Interviewer: The target is ribonuclease Z from a Flavobacteriales bacterium: MKCTKTSSATIVEPKKQSITEIFTDFKIIYDDIATNNIILNLSHLENINNKNLSLFSKLIKKHKKNKKSFVLIVNETYLNKLSDEITAAPTLTEAKDLVEMEEIERDLGF

The starting binder is a nanobody, numbered sequentially along its chain: QVQLQESGGGLVQPGGSLRLSCAASGTIYRLYNMGWYRQAPGKERELVASIKGYQKINYAESVEGRFTISRDNVKNTLYLQMNSLKPEDTAMYYCRDELLGSWGQGTQVTVSS

Predicted starting complex, target first:
């Protein structure tokens, strides 16, 4: 699981693994990146839905409560199925845009 | 600040269709949190449709199933496809950047026989 630090976020690039294996590895590293905005790249996974993403729900809620962004990269074909509690984008460029917009919203006190 | 310019309004008969466009200038990223509003003569401006991020879309009850909001990030343009138009849809239509509070100048839609 590769992590790339940028000025705006830590970009997490899982290997070609199942979502359960990705979640297991992600938990191991979470404390090291918990103070950063996070972009988790799941764009290679098929059949993304609310059920299989529920593994991440507790960490996503915790991370957002600490006023940091948690954005998933998910293939465009699955985006319209995701609940409002999941913030997702179809590409890395658009995920970085969401992080920036969420920081602007937080800075404005919304 | 983003500049917003609406187009695509006009005169149409009941049951007809129009597609409104809202061209945003300044940046390709500023369509994150957008809305379409309308204001009929003598009425207050009301939300018609909104889009936030890549998955959160909402419609006013009066237009649901007839109108579709969308955007094209390559063209930096927000759209409102309006089908099955009714006389009560007659209004000035505005796009808005909800994050920055910026409004376009509006485009008139008139539905009459």
């Amino acid at each position: 699981m590769k992590c790339t630090k940028t000025s705006s976020a830590t970009i997490v690039e899982p290997k070609k693994q199942s979502i359960t294996e990705i979640f297991t590895d992600f938990k191991i590293i979470y404390d090291d990146i918990a103070t950063n905005n996070i972009i988790l790249n799941l764009s290679h996974l098929e059949n993304i839905n609310n059920k299989n993403l529920s593994l991440f729900s507790k960490l996503i809620k915790k991370h957002k409560k600490n006023k940091k962004s948690f954005v998933l990269i998910v293939n465009e074909t699955y985006l319209n199925k995701l609940s409002d509690e999941i913030t997702a984008a179809p590409t890395l460029t658009e995920a970085k845009d969401l992080v920036e917009m969420e920081e602007i919203e937080r800075d404005l006190g919304f | 600040q983003v500049q917003l310019q609406e187009s695509g309004g006009g005169l149409v008969q009941p049951g007809g269709s129009l597609r409104l466009s809202c061209a945003a200038s300044g940046t390709i990223y500023r369509l994150y949190n957008m809305g379409w509003y309308r204001q009929a003569p003598g009425k207050e401006r009301e939300l018609v449709a909104s889009i936030k991020g890549y998955q959160k879309i909402n419609y006013a009850e009066s237009v649901e199933g007839r109108f579709t909001i969308s955007r094209d990030n390559v063209k930096n343009t927000l759209y409102l496809q309006m089908n099955s138009l009714k006389p009560e849809d007659t209004a000035m239509y505005y796009c808005r950047d909800e994050l920055l509070g910026s409004w376009g100048q509006g485009t008139q839609v008139t539905v009459s026989s």

Where do they meet?

Designer: Along a largely helical target surface from Glu94 to Leu108, and a neighbouring stretch of loop and strand from Leu82 to Pro90. The binder's CDR1 (Tyr32) and CDR3 (Leu99) lie against the helix, while CDR2 (Lys52, Tyr54, Gln55, Lys56) spans both regions. All structures and binding changes here are computed, not measured.

Interviewer: We compare each candidate with the reference, the best design so far. The first combines Y29N, Y54R and L99I. Binder Tyr29 has no lasting contact, Tyr54 rests on target Ala89, Pro90, Glu94 and Leu98, and Leu99 meets target Glu105 and Leu108. Which way does binding move?

Designer: Downward, in the prediction, with no reliable placement on the target. Arginine may suit that mostly nonpolar patch poorly, but three substitutions share the result.

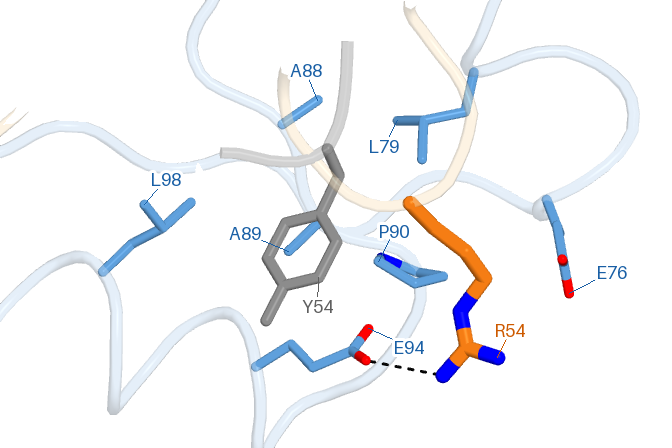
Y54R near target Ala89, Pro90 and Leu98, with the old side chain gray, the new one orange and target residues blue. Dashes in these pictures mark polar contacts in a single prediction; the text counts only contacts that most of the models share.

Interviewer: Binder Tyr32 touches target Leu98, Met101 and Glu105. Does Y32F with Y54L bind more tightly?

Designer: No, predicted binding is weaker and the pose uncertain. Losing either the hydroxyl at 32 or the ring at 54 could be responsible.

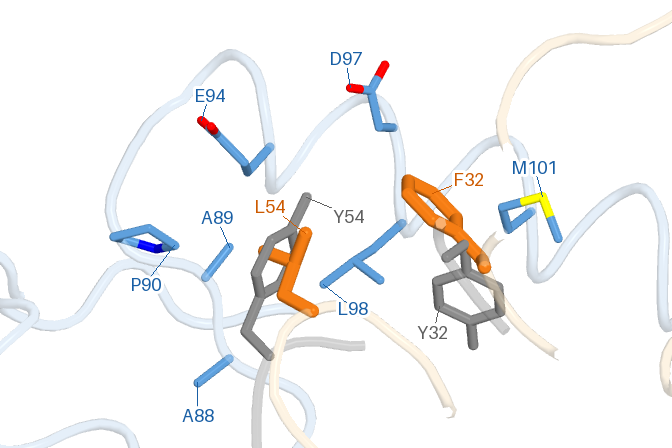
Y32F and Y54L beside target Pro90, Asp97, Leu98 and Met101.

Interviewer: Binder Arg30 only grazes target Glu100 and Met101. Does R30K with Y54F strengthen binding?

Designer: Yes, as modelled, and this becomes the reference. Lys30 reaches target Asp97, while Phe54 keeps all four of tyrosine's partners. The hydroxyl at 54 looks dispensable, though either substitution could supply the gain.

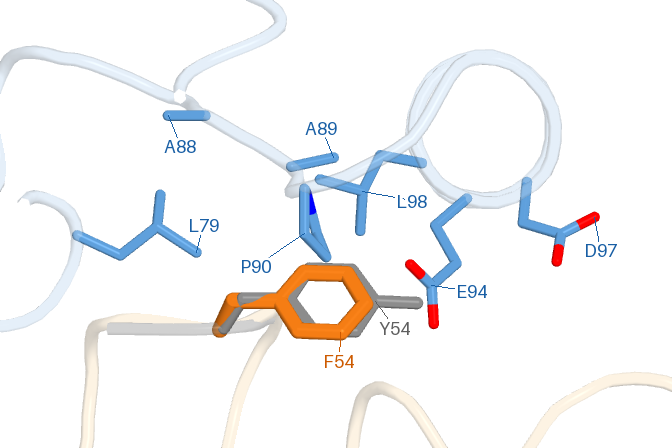
Y54F among target Ala89, Pro90, Glu94 and Leu98.

Interviewer: Binder Lys52 forms a salt bridge with target Glu105. Does K52R compromise binding?

Designer: No, it's a predicted improvement and carries forward. Arg52 keeps the bridge and adds contact with target Met101, while binder Gln55 picks up target Thr87. Arginine's longer reach and broad charged tip probably suit this acidic helix.

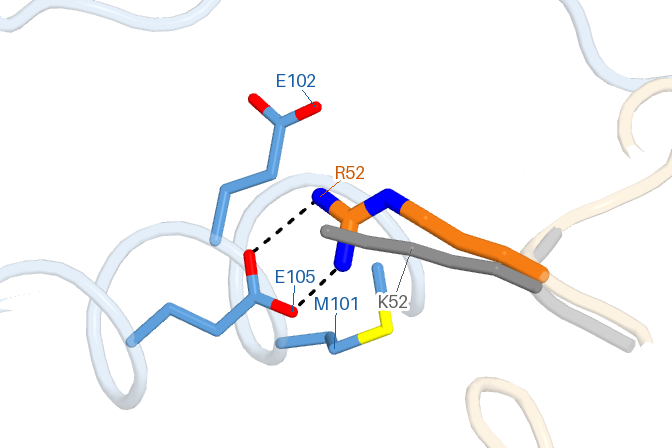
K52R beside target Met101, Glu102 and Glu105.

Interviewer: Next come N33S, Q55N and L100Y. Binder Asn33 hydrogen-bonds to target Glu105, Gln55 bonds to the target backbone at Ser83, Ile86 and Ala88, and Leu100 has no stable partner. Is this likely to be harmful?

Designer: No, it's predicted to be beneficial, and all three stay. Ser33 gives up its hydrogen bond. Asn55 retains the Ser83 and Ile86 bonds and touches target Leu82, and Tyr100 settles against target Ile104. The added nonpolar contact may outweigh the lost bonds.

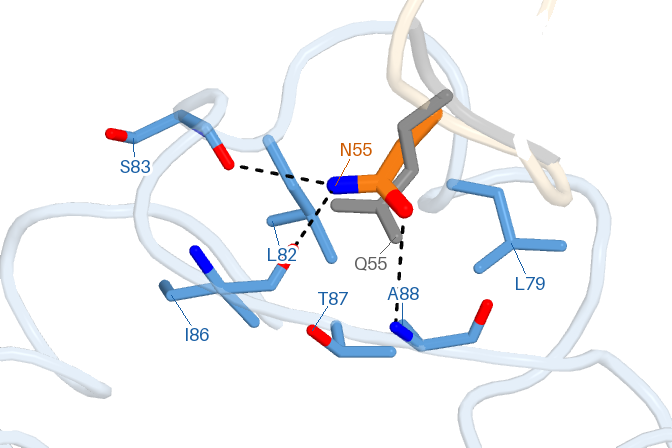
Q55N alongside target Leu82, Ser83, Ile86 and Ala88.

Interviewer: How would the binder fare with F54P, replacing the ring that covers target Pro90 and Leu98?

Designer: Far worse than the reference, by prediction, with no dependable pose. Proline removes the aromatic surface and constrains the backbone, and either could disrupt CDR2.

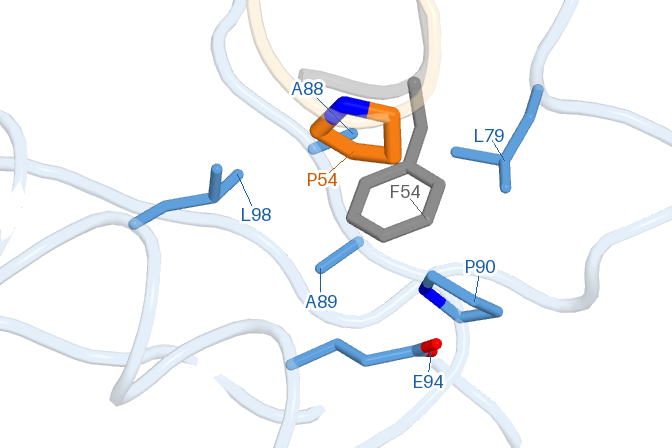
F54P overlaid on the reference pose, near target Ala89, Pro90 and Leu98.

Interviewer: Binder Ser33 just brushes target Met101 and Glu105. Where does S33A, with F54L on the Pro90 patch, push binding?

Designer: Sharply downward in the model, and the placement is unresolved. Leucine may be a poor stand-in for a flat ring, although Ala33 could contribute.

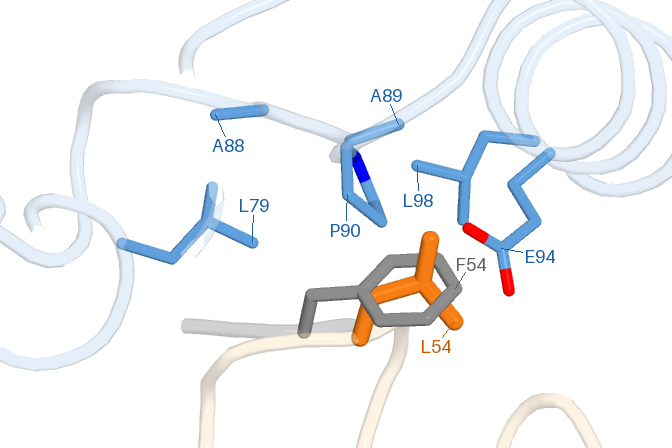
F54L near target Ala89, Pro90 and Leu98.

Interviewer: In the reference, binder Tyr32 hydrogen-bonds to target Asp97 and touches Leu98, while Arg52 bridges target Glu102 and Glu105. Do Y32W, R52Y and F54K together bind more tightly?

Designer: No, predicted binding is much weaker, without a trustworthy pose. A hydroxyl, a salt-bridging charge and the ring at 54 all disappear, so their effects can't be separated.

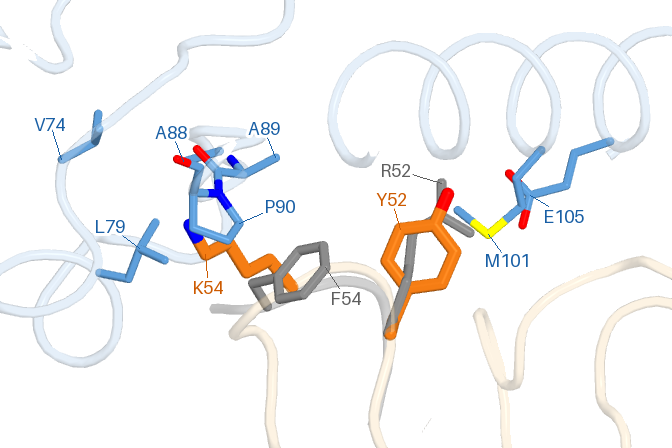
F54K and R52Y overlaid on the reference pose, near target Pro90, Met101 and Glu105.

Interviewer: Does Y32I alone, replacing that partner of target Asp97 and Leu98, strengthen binding?

Designer: No, computed binding weakens. Ile32 touches target Asp97 and Met101, but loses the hydrogen bond and Leu98. Elsewhere, binder Lys56 gains a bond to target Thr87 and Asn55 leaves target Leu82. Tyrosine's ring and hydroxyl together seem to fit better.

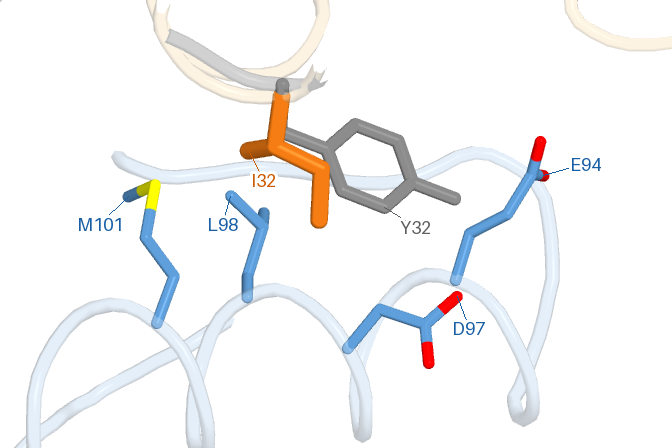
Y32I beside target Asp97, Leu98 and Met101.

Interviewer: Binder Arg52 leans on target Met101 besides bridging the two glutamates. Does R52M compromise binding?

Designer: Yes, according to the prediction. Met52 preserves the Met101 contact but forms neither salt bridge, and a Lys56 bond to target Thr87 doesn't compensate. Positive charge appears to matter here.

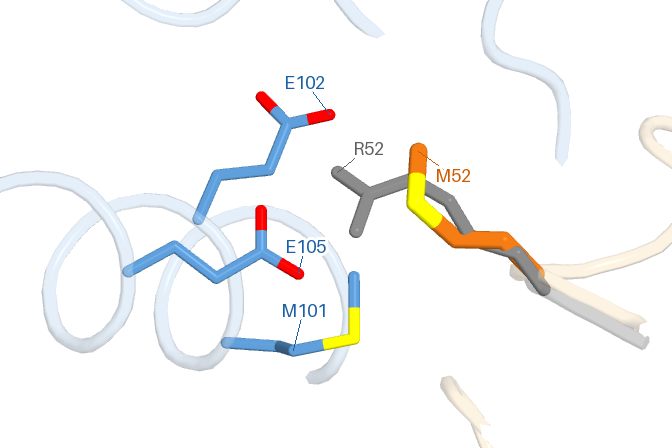
R52M facing target Met101, Glu102 and Glu105.

Interviewer: Are F54H and Y100F, changing the rings against target Pro90 and Ile104 respectively, likely to be harmful?

Designer: Yes, they're predicted to be very harmful, and the pose is doubtful. Histidine may be too small and polar at 54, but the missing hydroxyl at 100 isn't ruled out.

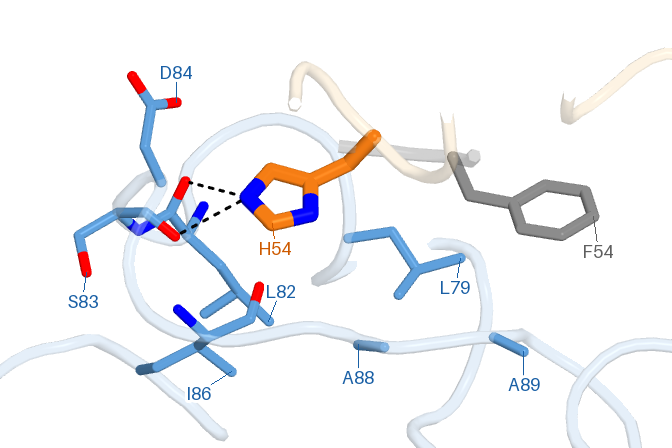
F54H with target Leu79, Leu82, Ile86 and Ala88.

Interviewer: How would Y100W alone fare, enlarging the ring against target Ile104?

Designer: It's expected to be on par, so Tyr100 stays. Trp100 touches both target Ile104 and Leu108, and binder Lys56 bonds to target Thr87. The larger ring seems tolerated, but the extra contacts bring no clear gain.

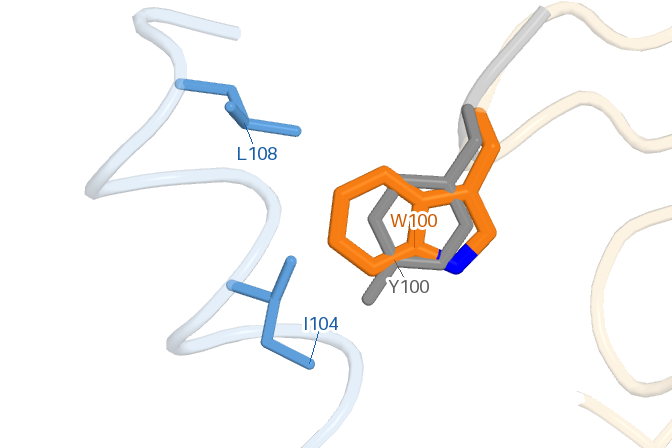
Y100W beside target Ile104 and Leu108.

Interviewer: Binder Asn58 has no consistent partner, and Leu99 now touches target Met101, Ile104 and Glu105. Which way do N58H and L99V push binding?

Designer: Upward, as computed, making this the reference. His58 hydrogen-bonds to target Asp84, Val99 keeps Met101 and Glu105, and binder Lys56 both bonds to and rests against target Thr87. A firmer hold around the Asp84 loop is plausible, though valine may also help.

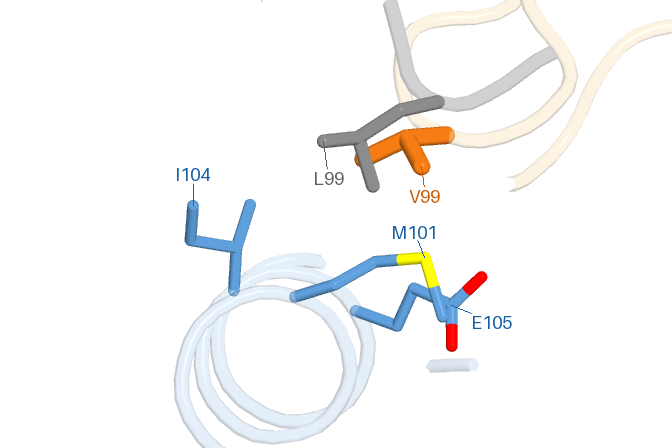
L99V near target Met101, Ile104 and Glu105.

Interviewer: Binder Lys30 now bridges target Asp97, Arg52 pairs with the glutamates, and Lys56 holds target Asp84 and Thr87, close to the like-charged target Lys64. Do K30H, R52F and K56Y together bind more tightly?

Designer: No, modelled binding is far weaker, with no convincing placement. Removing three positive charges against an acidic surface probably outweighs any relief of repulsion from Lys64.

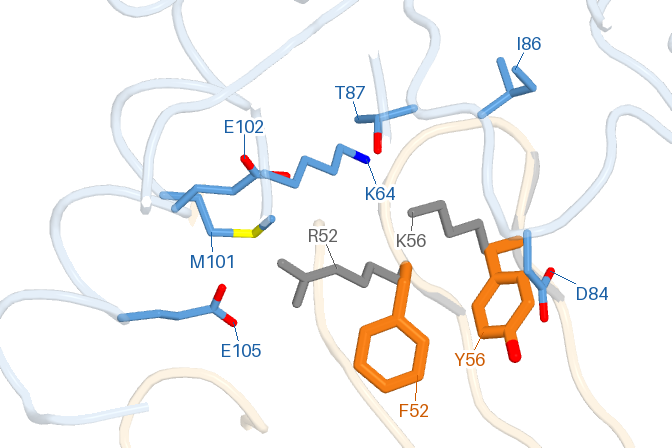
K56Y and R52F overlaid on the reference pose, near target Lys64, Asp84, Glu102 and Glu105.

Interviewer: Does F54L on the Pro90 patch, with H58R replacing the hydrogen-bond partner of target Asp84, strengthen binding?

Designer: No, predicted binding falls steeply. Leu54 keeps the same four partners and Arg58 forms a salt bridge with Asp84. However, binder Arg52 loses target Glu102, and Asn55 trades target Leu82 for Leu79 and drops its Ser83 bond. CDR2 may sit less well overall, through either substitution.

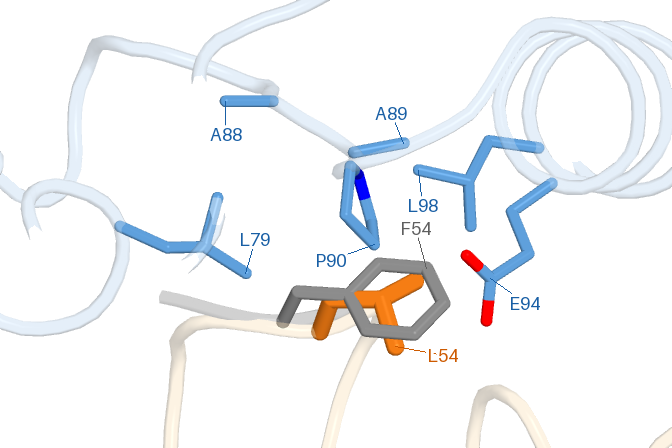
F54L among target Ala89, Pro90, Glu94 and Leu98.

Interviewer: Binder His58 bonds to target Asp84, Val99 meets target Met101 and Glu105, and Tyr100 now covers target Ile104 and Leu108. Do H58N, V99I and Y100G compromise binding?

Designer: Yes, severely, in the prediction. Ile99 keeps valine's partners, but Asn58 and Gly100 make no lasting contacts, and binder Lys56 no longer rests against target Thr87. Loosening both ends of the interface likely explains it.

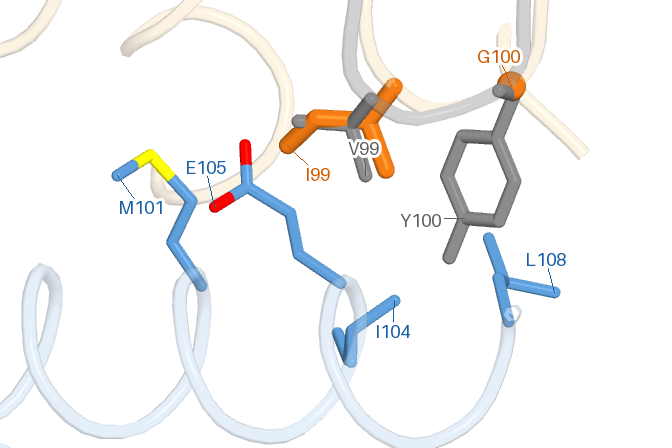
V99I and Y100G near target Met101, Ile104, Glu105 and Leu108.

Interviewer: Binder Gly53 skims target Leu98. Is G53S likely to be harmful alongside Y100L, which replaces the ring over target Ile104 and Leu108?

Designer: Yes, the model makes it far worse and can't settle on a pose. Serine could crowd the CDR2 turn, or leucine could cover the helix less well.

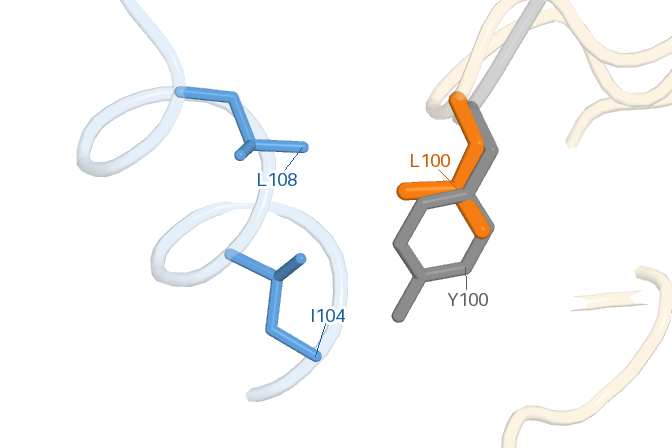
Y100L beside target Ile104 and Leu108.

Interviewer: Which design comes out best?

Designer: The one carrying R30K, N33S, K52R, Y54F, Q55N, N58H, L99V and L100Y. It is predicted to bind far better than the start, with a confidently modelled interface: QVQLQESGGGLVQPGGSLRLSCAASGTIYKLYSMGWYRQAPGKERELVASIRGFNKIHYAESVEGRFTISRDNVKNTLYLQMNSLKPEDTAMYYCRDEVYGSWGQGTQVTVSS

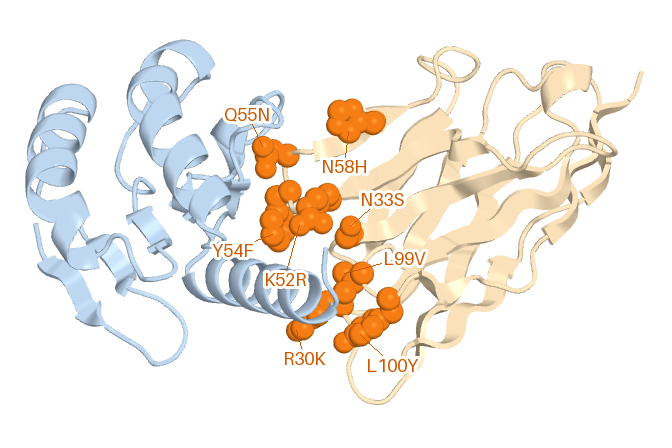
The final complex, with the target pale blue, the binder pale orange and side chains that differ from the start as orange spheres.

Interviewer: What does this target want from a binder?

Designer: The predictions favor positive charge facing the acidic helix: binder Lys30 at target Asp97, and Arg52 between target Glu102 and Glu105. They favor aromatic rings at three binder positions: Tyr32 against target Leu98 with a bond to Asp97, Phe54 over target Ala89, Pro90 and Leu98, and tyrosine or tryptophan at 100 over target Ile104 and Leu108, next to a compact Val99. Around the target's Ser83 to Ala88 stretch, they favor hydrogen-bonding side chains such as binder Asn55, Lys56 and His58.

They argue against removing the charge at 52 or replacing the ring at 32 with isoleucine. Every candidate with something other than phenylalanine or tyrosine at 54 is predicted to bind worse, as is every one giving up the ring at 100, though most of these carry other substitutions too.